Shaping a nanobody interface against Mobiluncus TsaE

A surface built largely of alanine, glycine and proline offers a binder few long side chains to hold, and any polar group covered there needs a partner to replace the water it loses. That was the problem posed by this mostly helical site on TsaE, a tRNA threonylcarbamoyladenosine biosynthesis protein from Mobiluncus. All structures and binding outcomes here came from computation, and none was measured.

Target sequence: MTDLETTAALPVLATLETKTAAETRLLGQALAPFLKAGDLLILEGELGAGKTTFTQGLGAGLQVQQRVTSPTFIIARTHPVASGSGLVPLVHVDAYRLQAGDDIESLDLDSALEDSIVVVEWGKGKAEGISPHTLMVEIARPETTLPPGSDFADIPEDTPCVLTFRASAGAWDLSGLPAAWEALVRQA

Starting nanobody: QVQLQESGGGLVQAGGSLRLSCAASGSTGSIFLTGWYRQAPGKQRELLASITFGGITNYADSVKDRFTISRDNAKNTVYLQINSLKPEDTAVYYCNSINFLSRSSLVDYWGQGTQVTVSS

The two are predicted to dock like this:
Amino acid sequence: MTDLETTAALPVLATLETKTAAETRLLGQALAPFLKAGDLLILEGELGAGKTTFTQGLGAGLQVQQRVTSPTFIIARTHPVASGSGLVPLVHVDAYRLQAGDDIESLDLDSALEDSIVVVEWGKGKAEGISPHTLMVEIARPETTLPPGSDFADIPEDTPCVLTFRASAGAWDLSGLPAAWEALVRQA
Amino acid sequence: QVQLQESGGGLVQAGGSLRLSCAASGSTGSIFLTGWYRQAPGKQRELLASITFGGITNYADSVKDRFTISRDNAKNTVYLQINSLKPEDTAVYYCNSINFLSRSSLVDYWGQGTQVTVSS
Repeated sequence: MTDLETTAALPVLATLETKTAAETRLLGQALAPFLKAGDLLILEGELGAGKTTFTQGLGAGLQVQQRVTSPTFIIARTHPVASGSGLVPLVHVDAYRLQAGDDIESLDLDSALEDSIVVVEWGKGKAEGISPHTLMVEIARPETTLPPGSDFADIPEDTPCVLTFRASAGAWDLSGLPAAWEALVRQA
Repeated sequence: QVQLQESGGGLVQAGGSLRLSCAASGSTGSIFLTGWYRQAPGKQRELLASITFGGITNYADSVKDRFTISRDNAKNTVYLQINSLKPEDTAVYYCNSINFLSRSSLVDYWGQGTQVTVSS
């Protein structure tokens, strides 16, 4: 089973190139109208590639009450919305140090998905299958060659990114996402 | 379809204030982004301020200290408070709505405009 699954790529729904951290944040913001409770986003990308910046924009678009910051040492953080608003809260997870199976199951994401959108940074290979409505987001730099001697910790977060959105056929419709993002960028 | 109606324009002396209103009717649930623009004679239409359905605002640098955009969801109305008006603010002010027509496309709707005239 794993060989067939690993050789079959999920369909690409959108590929977008951002030039700055501000553009990446606006892309997260533009995605919010496409989401609902029960949605799971799995973010993958190199350290400092823009995962947290994208999630900050998403939190803003969802109107969460608290600034989104990386939960790296906390592992998971719930970002509530205003009481009685009808808005959907965000659960933000950093799975970098977690293993698939028992570690992920201990977070009880099934319960969170009943009323929240869940974003898992570093979730590839760990969080698949938790929700039938899952969006994979790969965040990469368009120029991955670094100067000799460079460290990933030295890479500025304000670098260009390429974001690739993937999901099972028919599960998502993001064809309007590029236009929504461009509208925000144009007006920023 | 969305229909936009601006109001609140008029003649005002320099240093004065006006509150512009943009009332939306029709399929207002499809609104993604609402903006205020202005166009002076012989000039291009320029964006002044915008507000998303979620309440995130943005302002042109030229007006961010004097103008405030806000929204009343119950009335489907977006406001632009324009303070400390100068003669160079004289223009027709337009409301714009960017809407999802479908998941695959967005469309712009425009109001007819309201005249603001600032005398020196």

Residues are numbered sequentially along each chain, without an antibody numbering scheme, and every change was made in the binder. At the start, its CDR1 residues F32 and L33 lay against target P33 and the helix running from A180 to Q187. CDR2 reached target Q29, A60 and Q187, while CDR3 covered target P33, F34 and a stretch from D173 to A180. Each variant was built on the best design so far and compared with it.

1. With N58D in CDR2, the binder was predicted to bind less avidly. N58 had hydrogen-bonded to the backbone of target Q187 and rested against A188. Aspartate has a similar shape but is charged and cannot donate a hydrogen bond, which may have suited that backbone poorly. No reliable binding arrangement emerged, and the starting design was kept.

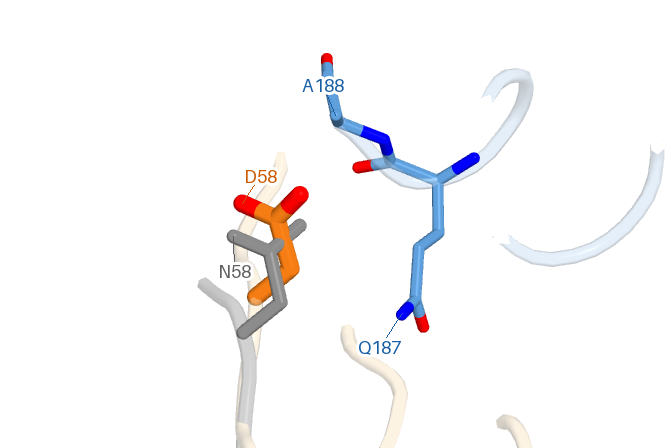
N58D beside target Q187 and A188, with the old side chain gray, the new one orange and target residues blue. In every panel, a dashed line is a polar contact in that particular model; some don't hold up in repeat predictions, and the text doesn't count them.

2. Following R103L in CDR3, the target was expected to be bound far better. Like arginine, leucine lay against target F34 and D173 and kept a backbone-to-backbone hydrogen bond with G176. Since the partners were the same, the gain plausibly came from covering F34 without having to strip water from a charged group. Binder N58 lost its hydrogen bond, but R103L was carried forward.

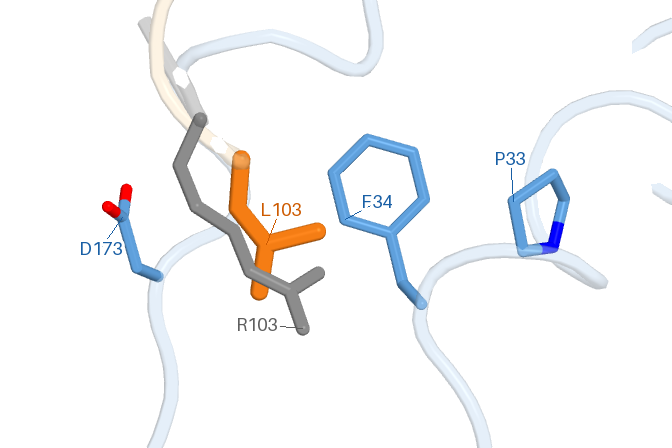
R103L with target P33, F34 and D173.

3. As a result of F53Y+N58R+F100T+L103K, predicted affinity was lost. Binder F100 had covered target P33 and F34, but T100, K103 and Y53 found no lasting contact. The nanobody settled differently, with R58 leaving target Q187 and A188 to touch P132 and hydrogen-bond to H133. Making CDR3 more polar may have released it, although no change was isolated. The set was dropped.

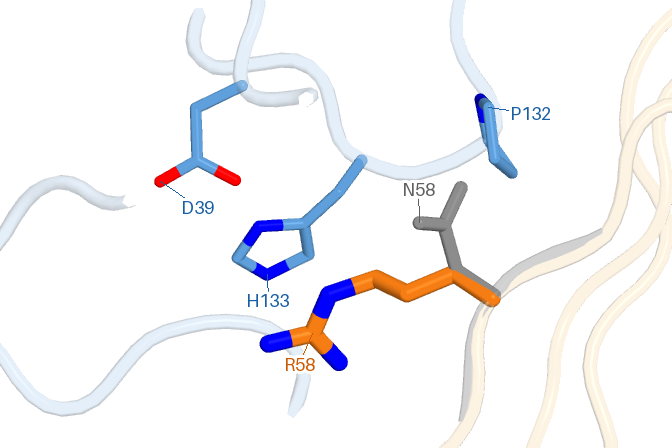
N58R near target D39, P132 and H133, with the old binder laid onto the new pose.

4. The binder was altered by G54S in CDR2, and its modelled grip tightened. Glycine had only grazed target Q63, whereas serine hydrogen-bonded to Q29 and rested against G61 and Q63. Binder T52 also gained a hydrogen bond to target Q29, and binder F53 settled onto Q29 and A32, while I56 left Q29. A small hydroxyl side chain seemed to seat the loop better. G54S joined R103L in the best design so far.

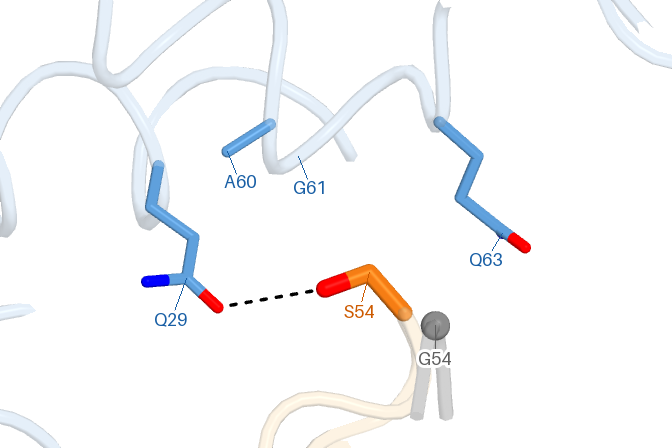
G54S among target Q29, A60, G61 and Q63.

5. With D108E in CDR3, the binder was computed to bind far less avidly. Neither acid held a steady contact with the target, and the only contact lost was between binder F53 and target Q29. That did not explain so large a drop. The change was set aside.

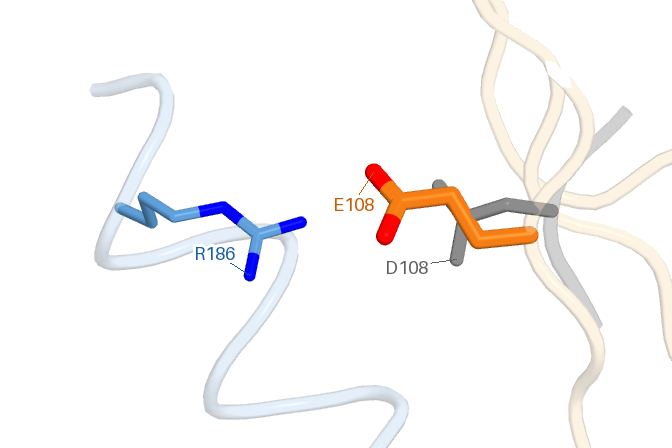
D108E and target R186.

6. Following T52S in CDR2, the target was predicted to be bound far worse. T52 had hydrogen-bonded to target Q29. Serine keeps the hydroxyl but lacks the methyl group, which may have helped orient it or support the loop. The complex could not be modelled with confidence, and threonine stayed.

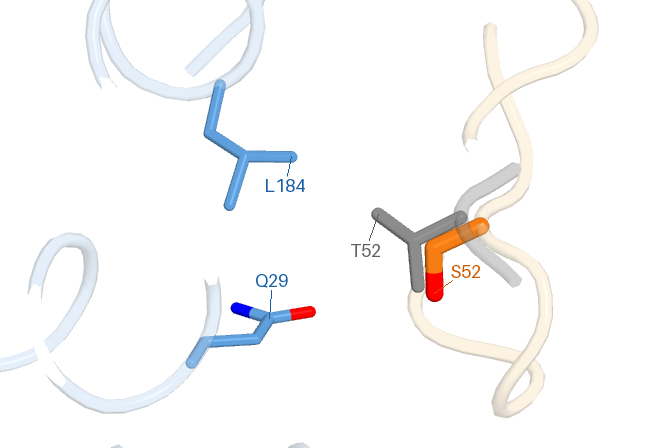
T52S near target Q29 and L184, laid onto the earlier design's pose.

7. As a result of I98F in CDR3, much of the expected affinity was lost. I98 had only brushed target A183 and Q187. A ring could reach further, but with these neighbouring binder residues it yielded no dependable arrangement, so the cause remained unclear. The change was not adopted here.

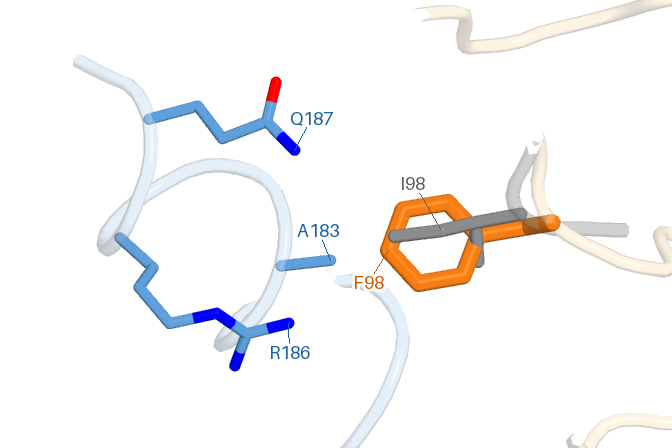
I98F near target A183, R186 and Q187, laid onto the earlier design's pose.

8. The binder was altered by F32P+T52A+F53W+I98F, and its predicted grip loosened greatly. Binder F32 had spanned target A30, P33, A180 and L184, and binder F53 had covered Q29, A32, P33 and G61. The set removed the first ring, enlarged the second and deleted the hydroxyl at 52. Any of these, or F98, could have left the complex unresolved. None was kept.

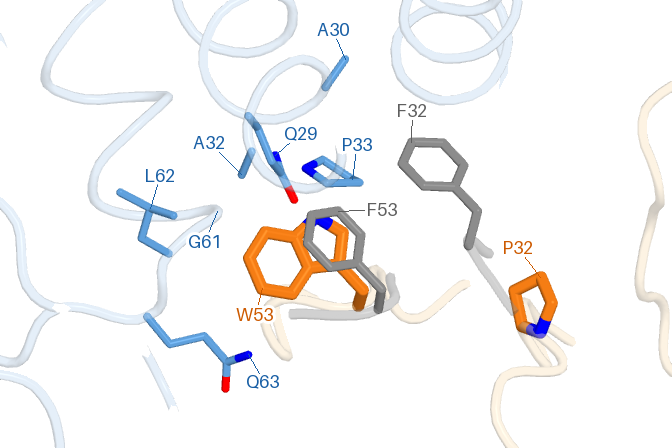
F53W and F32P near target Q29, A30, P33 and G61, laid onto the earlier design's pose.

9. With L33D+S50G+L103V+L106I, the binder was expected to bind far less avidly. Binder L33 had lain on target A183 and Q187, and S50 had hydrogen-bonded to Q187. The changes put a charge on a nonpolar contact, removed that hydroxyl and reshaped the CDR3 leucines. Their effects could not be separated, no clear binding mode appeared, and the set was discarded.

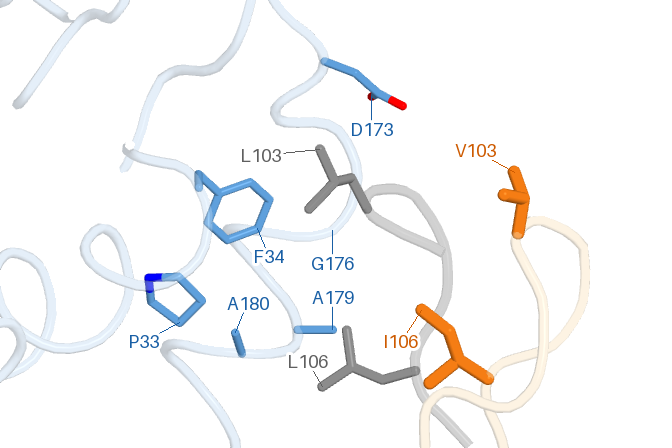
L106I and L103V near target F34, D173, G176, A179 and A180, laid onto the earlier design's pose.

10. Following F100V in CDR3, the target was computed to be bound far worse. The phenylalanine had pressed against target P33 and F34, ring-shaped residues that suit an aromatic partner. Valine is also hydrophobic but was probably too short to cover them. The placement became uncertain, and F100 remained.

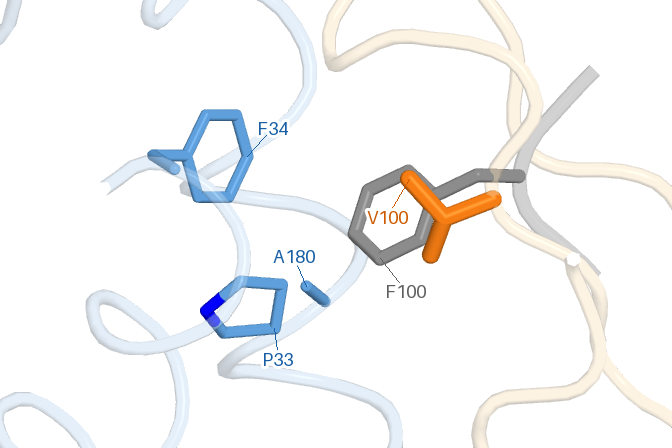
F100V near target P33, F34 and A180, laid onto the earlier design's pose.

11. As a result of L106H in CDR3, predicted affinity fell sharply. Leucine had sat on target G176, A179 and A180, whose side chains offer no hydrogen-bond partner. A polar imidazole was presumably a poor match for them. With no trustworthy complex to show for the change, L106 was retained.

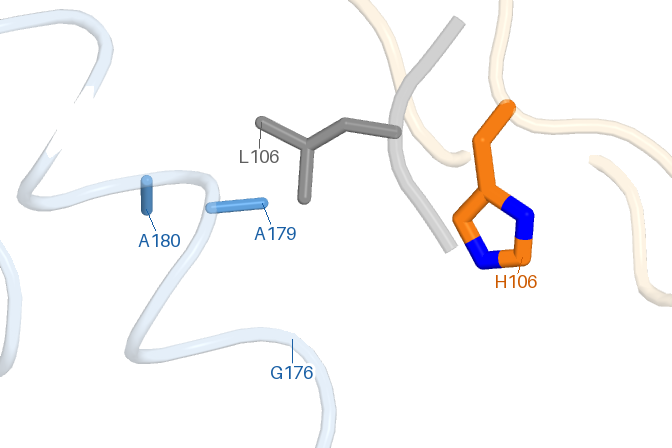
L106H over target G176, A179 and A180, laid onto the earlier design's pose.

12. The binder was altered by S50A+F53Y+S54Y+F100W, and its modelled grip became much looser. The serines that had hydrogen-bonded to target Q187 and Q29 were gone, and larger side chains now stood at 53, 54 and 100. Crowding and lost polar pairing were both possible causes, but no convincing arrangement emerged to distinguish them. The set was dropped.

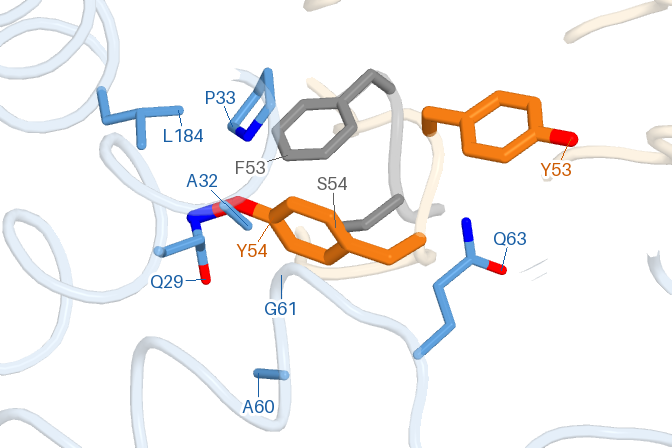
S54Y and F53Y near target Q29, A32, P33, G61 and Q63.

13. With F53V+N58F+F100M+L103Y, the binder was predicted to bind less avidly. M100 and Y103 kept their predecessors' contacts, and F58 spread across target L26, L184, Q187 and A188. However, V53 only skimmed target Q63, and binder T52 and S54 lost their hydrogen bonds to Q29. Binder I56 moved onto target Q29 and A60, while L106 left G176. The new packing apparently did not repay the unseating of CDR2, and the variant was not kept.

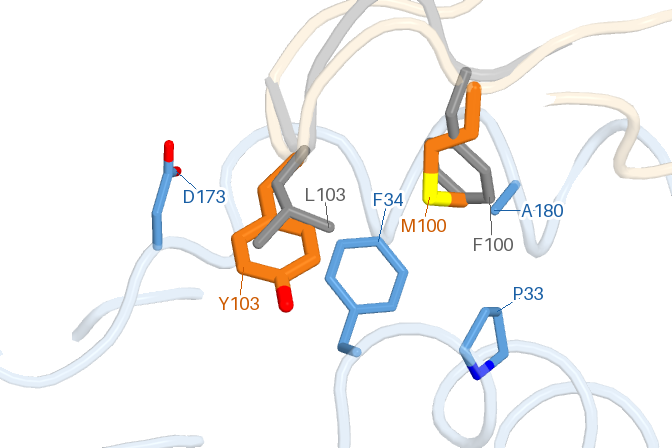
L103Y and F100M with target P33, F34, D173 and A180.

14. Following I98Y+F100S+L103K+S104A, all in CDR3, the target was expected to be bound far worse. I98 and S104 had made only glancing contacts, but F100 and L103 had covered target F34. Polar replacements for that pair were the likeliest cause, as in variant 3, though unproven. No firm binding mode was found, and the set was discarded.

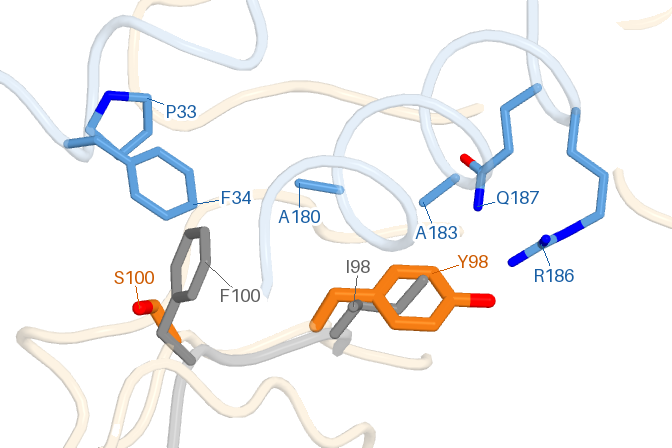
F100S and I98Y near target P33, F34, A183, R186 and Q187, laid onto the earlier design's pose.

15. As a result of S54R, computed affinity dropped steeply. Serine had fitted against target G61 and Q63 while hydrogen-bonding to Q29. Arginine can also donate hydrogen bonds, but was probably too long and too highly charged for a spot that had accepted glycine and serine. The binder could not be placed reliably, and S54 stayed.

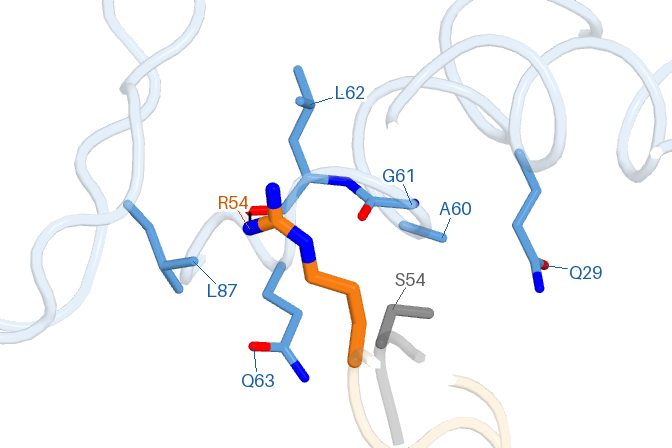
S54R near target Q29, A60, G61, Q63 and L87.

16. The binder was altered by F32Y+S50A+S104F+L106I, and its predicted grip weakened greatly. The set added a hydroxyl to a ring in nonpolar surroundings, removed the one paired with target Q187, enlarged a marginal contact and reshaped the side chain over target A179 and A180. The complex was too uncertain to assign blame, and none of the changes was kept.

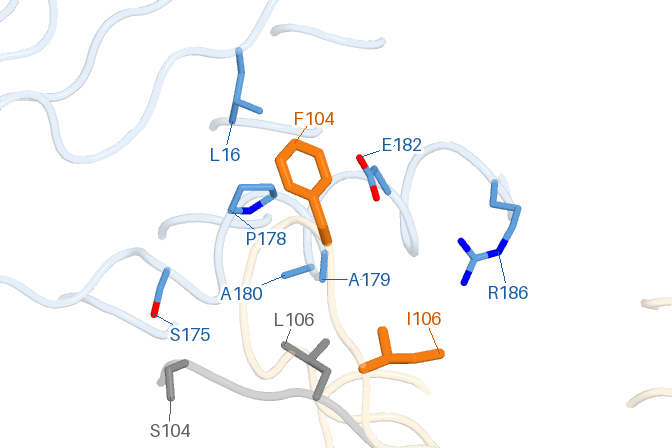
S104F and L106I near target S175, P178, A179 and A180, laid onto the earlier design's pose.

17. With F53P in CDR2, the binder was expected to bind far less avidly. Proline removed the ring lying across target Q29, A32, P33 and G61, and it also restricts the backbone between binder T52 and S54. Either effect could explain why no stable placement was found. F53 remained.

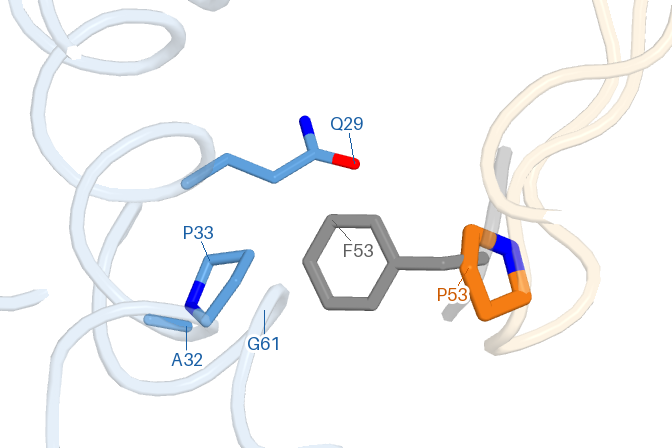
F53P near target Q29, A32, P33 and G61, laid onto the earlier design's pose.

18. Following T34N+I98F+N99I+D108E, the target was predicted to be bound better. Binder positions 34 and 108 had made no steady contact, but N34 now formed a backbone hydrogen bond to target Q187, and E108 a salt bridge with R186. F98 pressed on target A183 and R186, while I99 stayed out of contact. Binder Y37 gained a hydrogen bond to Q187 and S50 switched to its backbone, although T52 and S54 lost their bonds to target Q29. I98F and D108E had each fared far worse alone, so their value apparently depended on each other or on the accompanying changes. The whole set was carried forward.

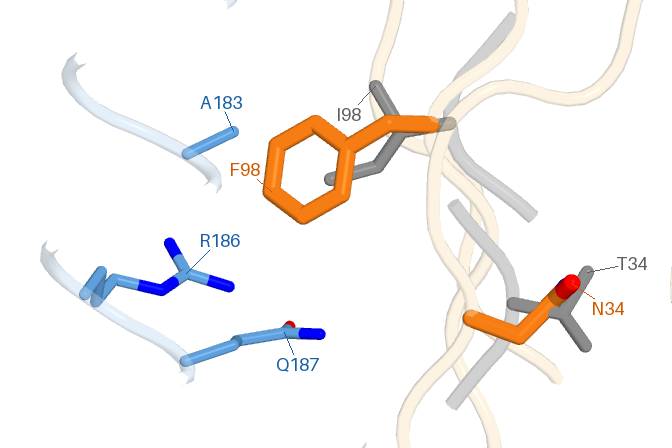
I98F and T34N with target A183, R186 and Q187.

The best design overall was variant 18, carrying T34N+G54S+I98F+N99I+R103L+D108E. Its interface was modelled with confidence, and it was predicted to bind far better than the start.

Final nanobody: QVQLQESGGGLVQAGGSLRLSCAASGSTGSIFLNGWYRQAPGKQRELLASITFSGITNYADSVKDRFTISRDNAKNTVYLQINSLKPEDTAVYYCNSFIFLSLSSLVEYWGQGTQVTVSS

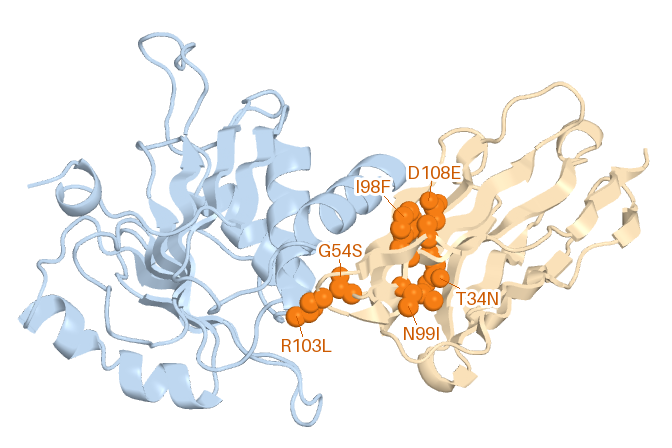
The final complex, with the target pale blue, the binder pale orange and side chains differing from the start as orange spheres.

The predictions favored nonpolar cover over the centre of this site: binder F32 and F100 around target P33, leucine at 103 against target F34 with its backbone bonded to G176, and binder L33 and L106 along the alanine-rich helix. In CDR2 they favored threonine at 52, phenylalanine at 53 and a small serine at 54 beside target G61 and Q63. At the helix end, they favored hydrogen-bond partners for target Q187, supplied by binder N34, Y37, S50 and N96, along with F98 and E108 against target R186. Those last two helped only within a combined set.

The predictions disfavored aspartate at binder position 58, arginine at 54, proline at 53, a short side chain at 100 and histidine at 106, as well as sets that made the cover over target F34 polar. Even conservative changes such as T52S could be costly, so each side chain had to be judged together with its neighbours.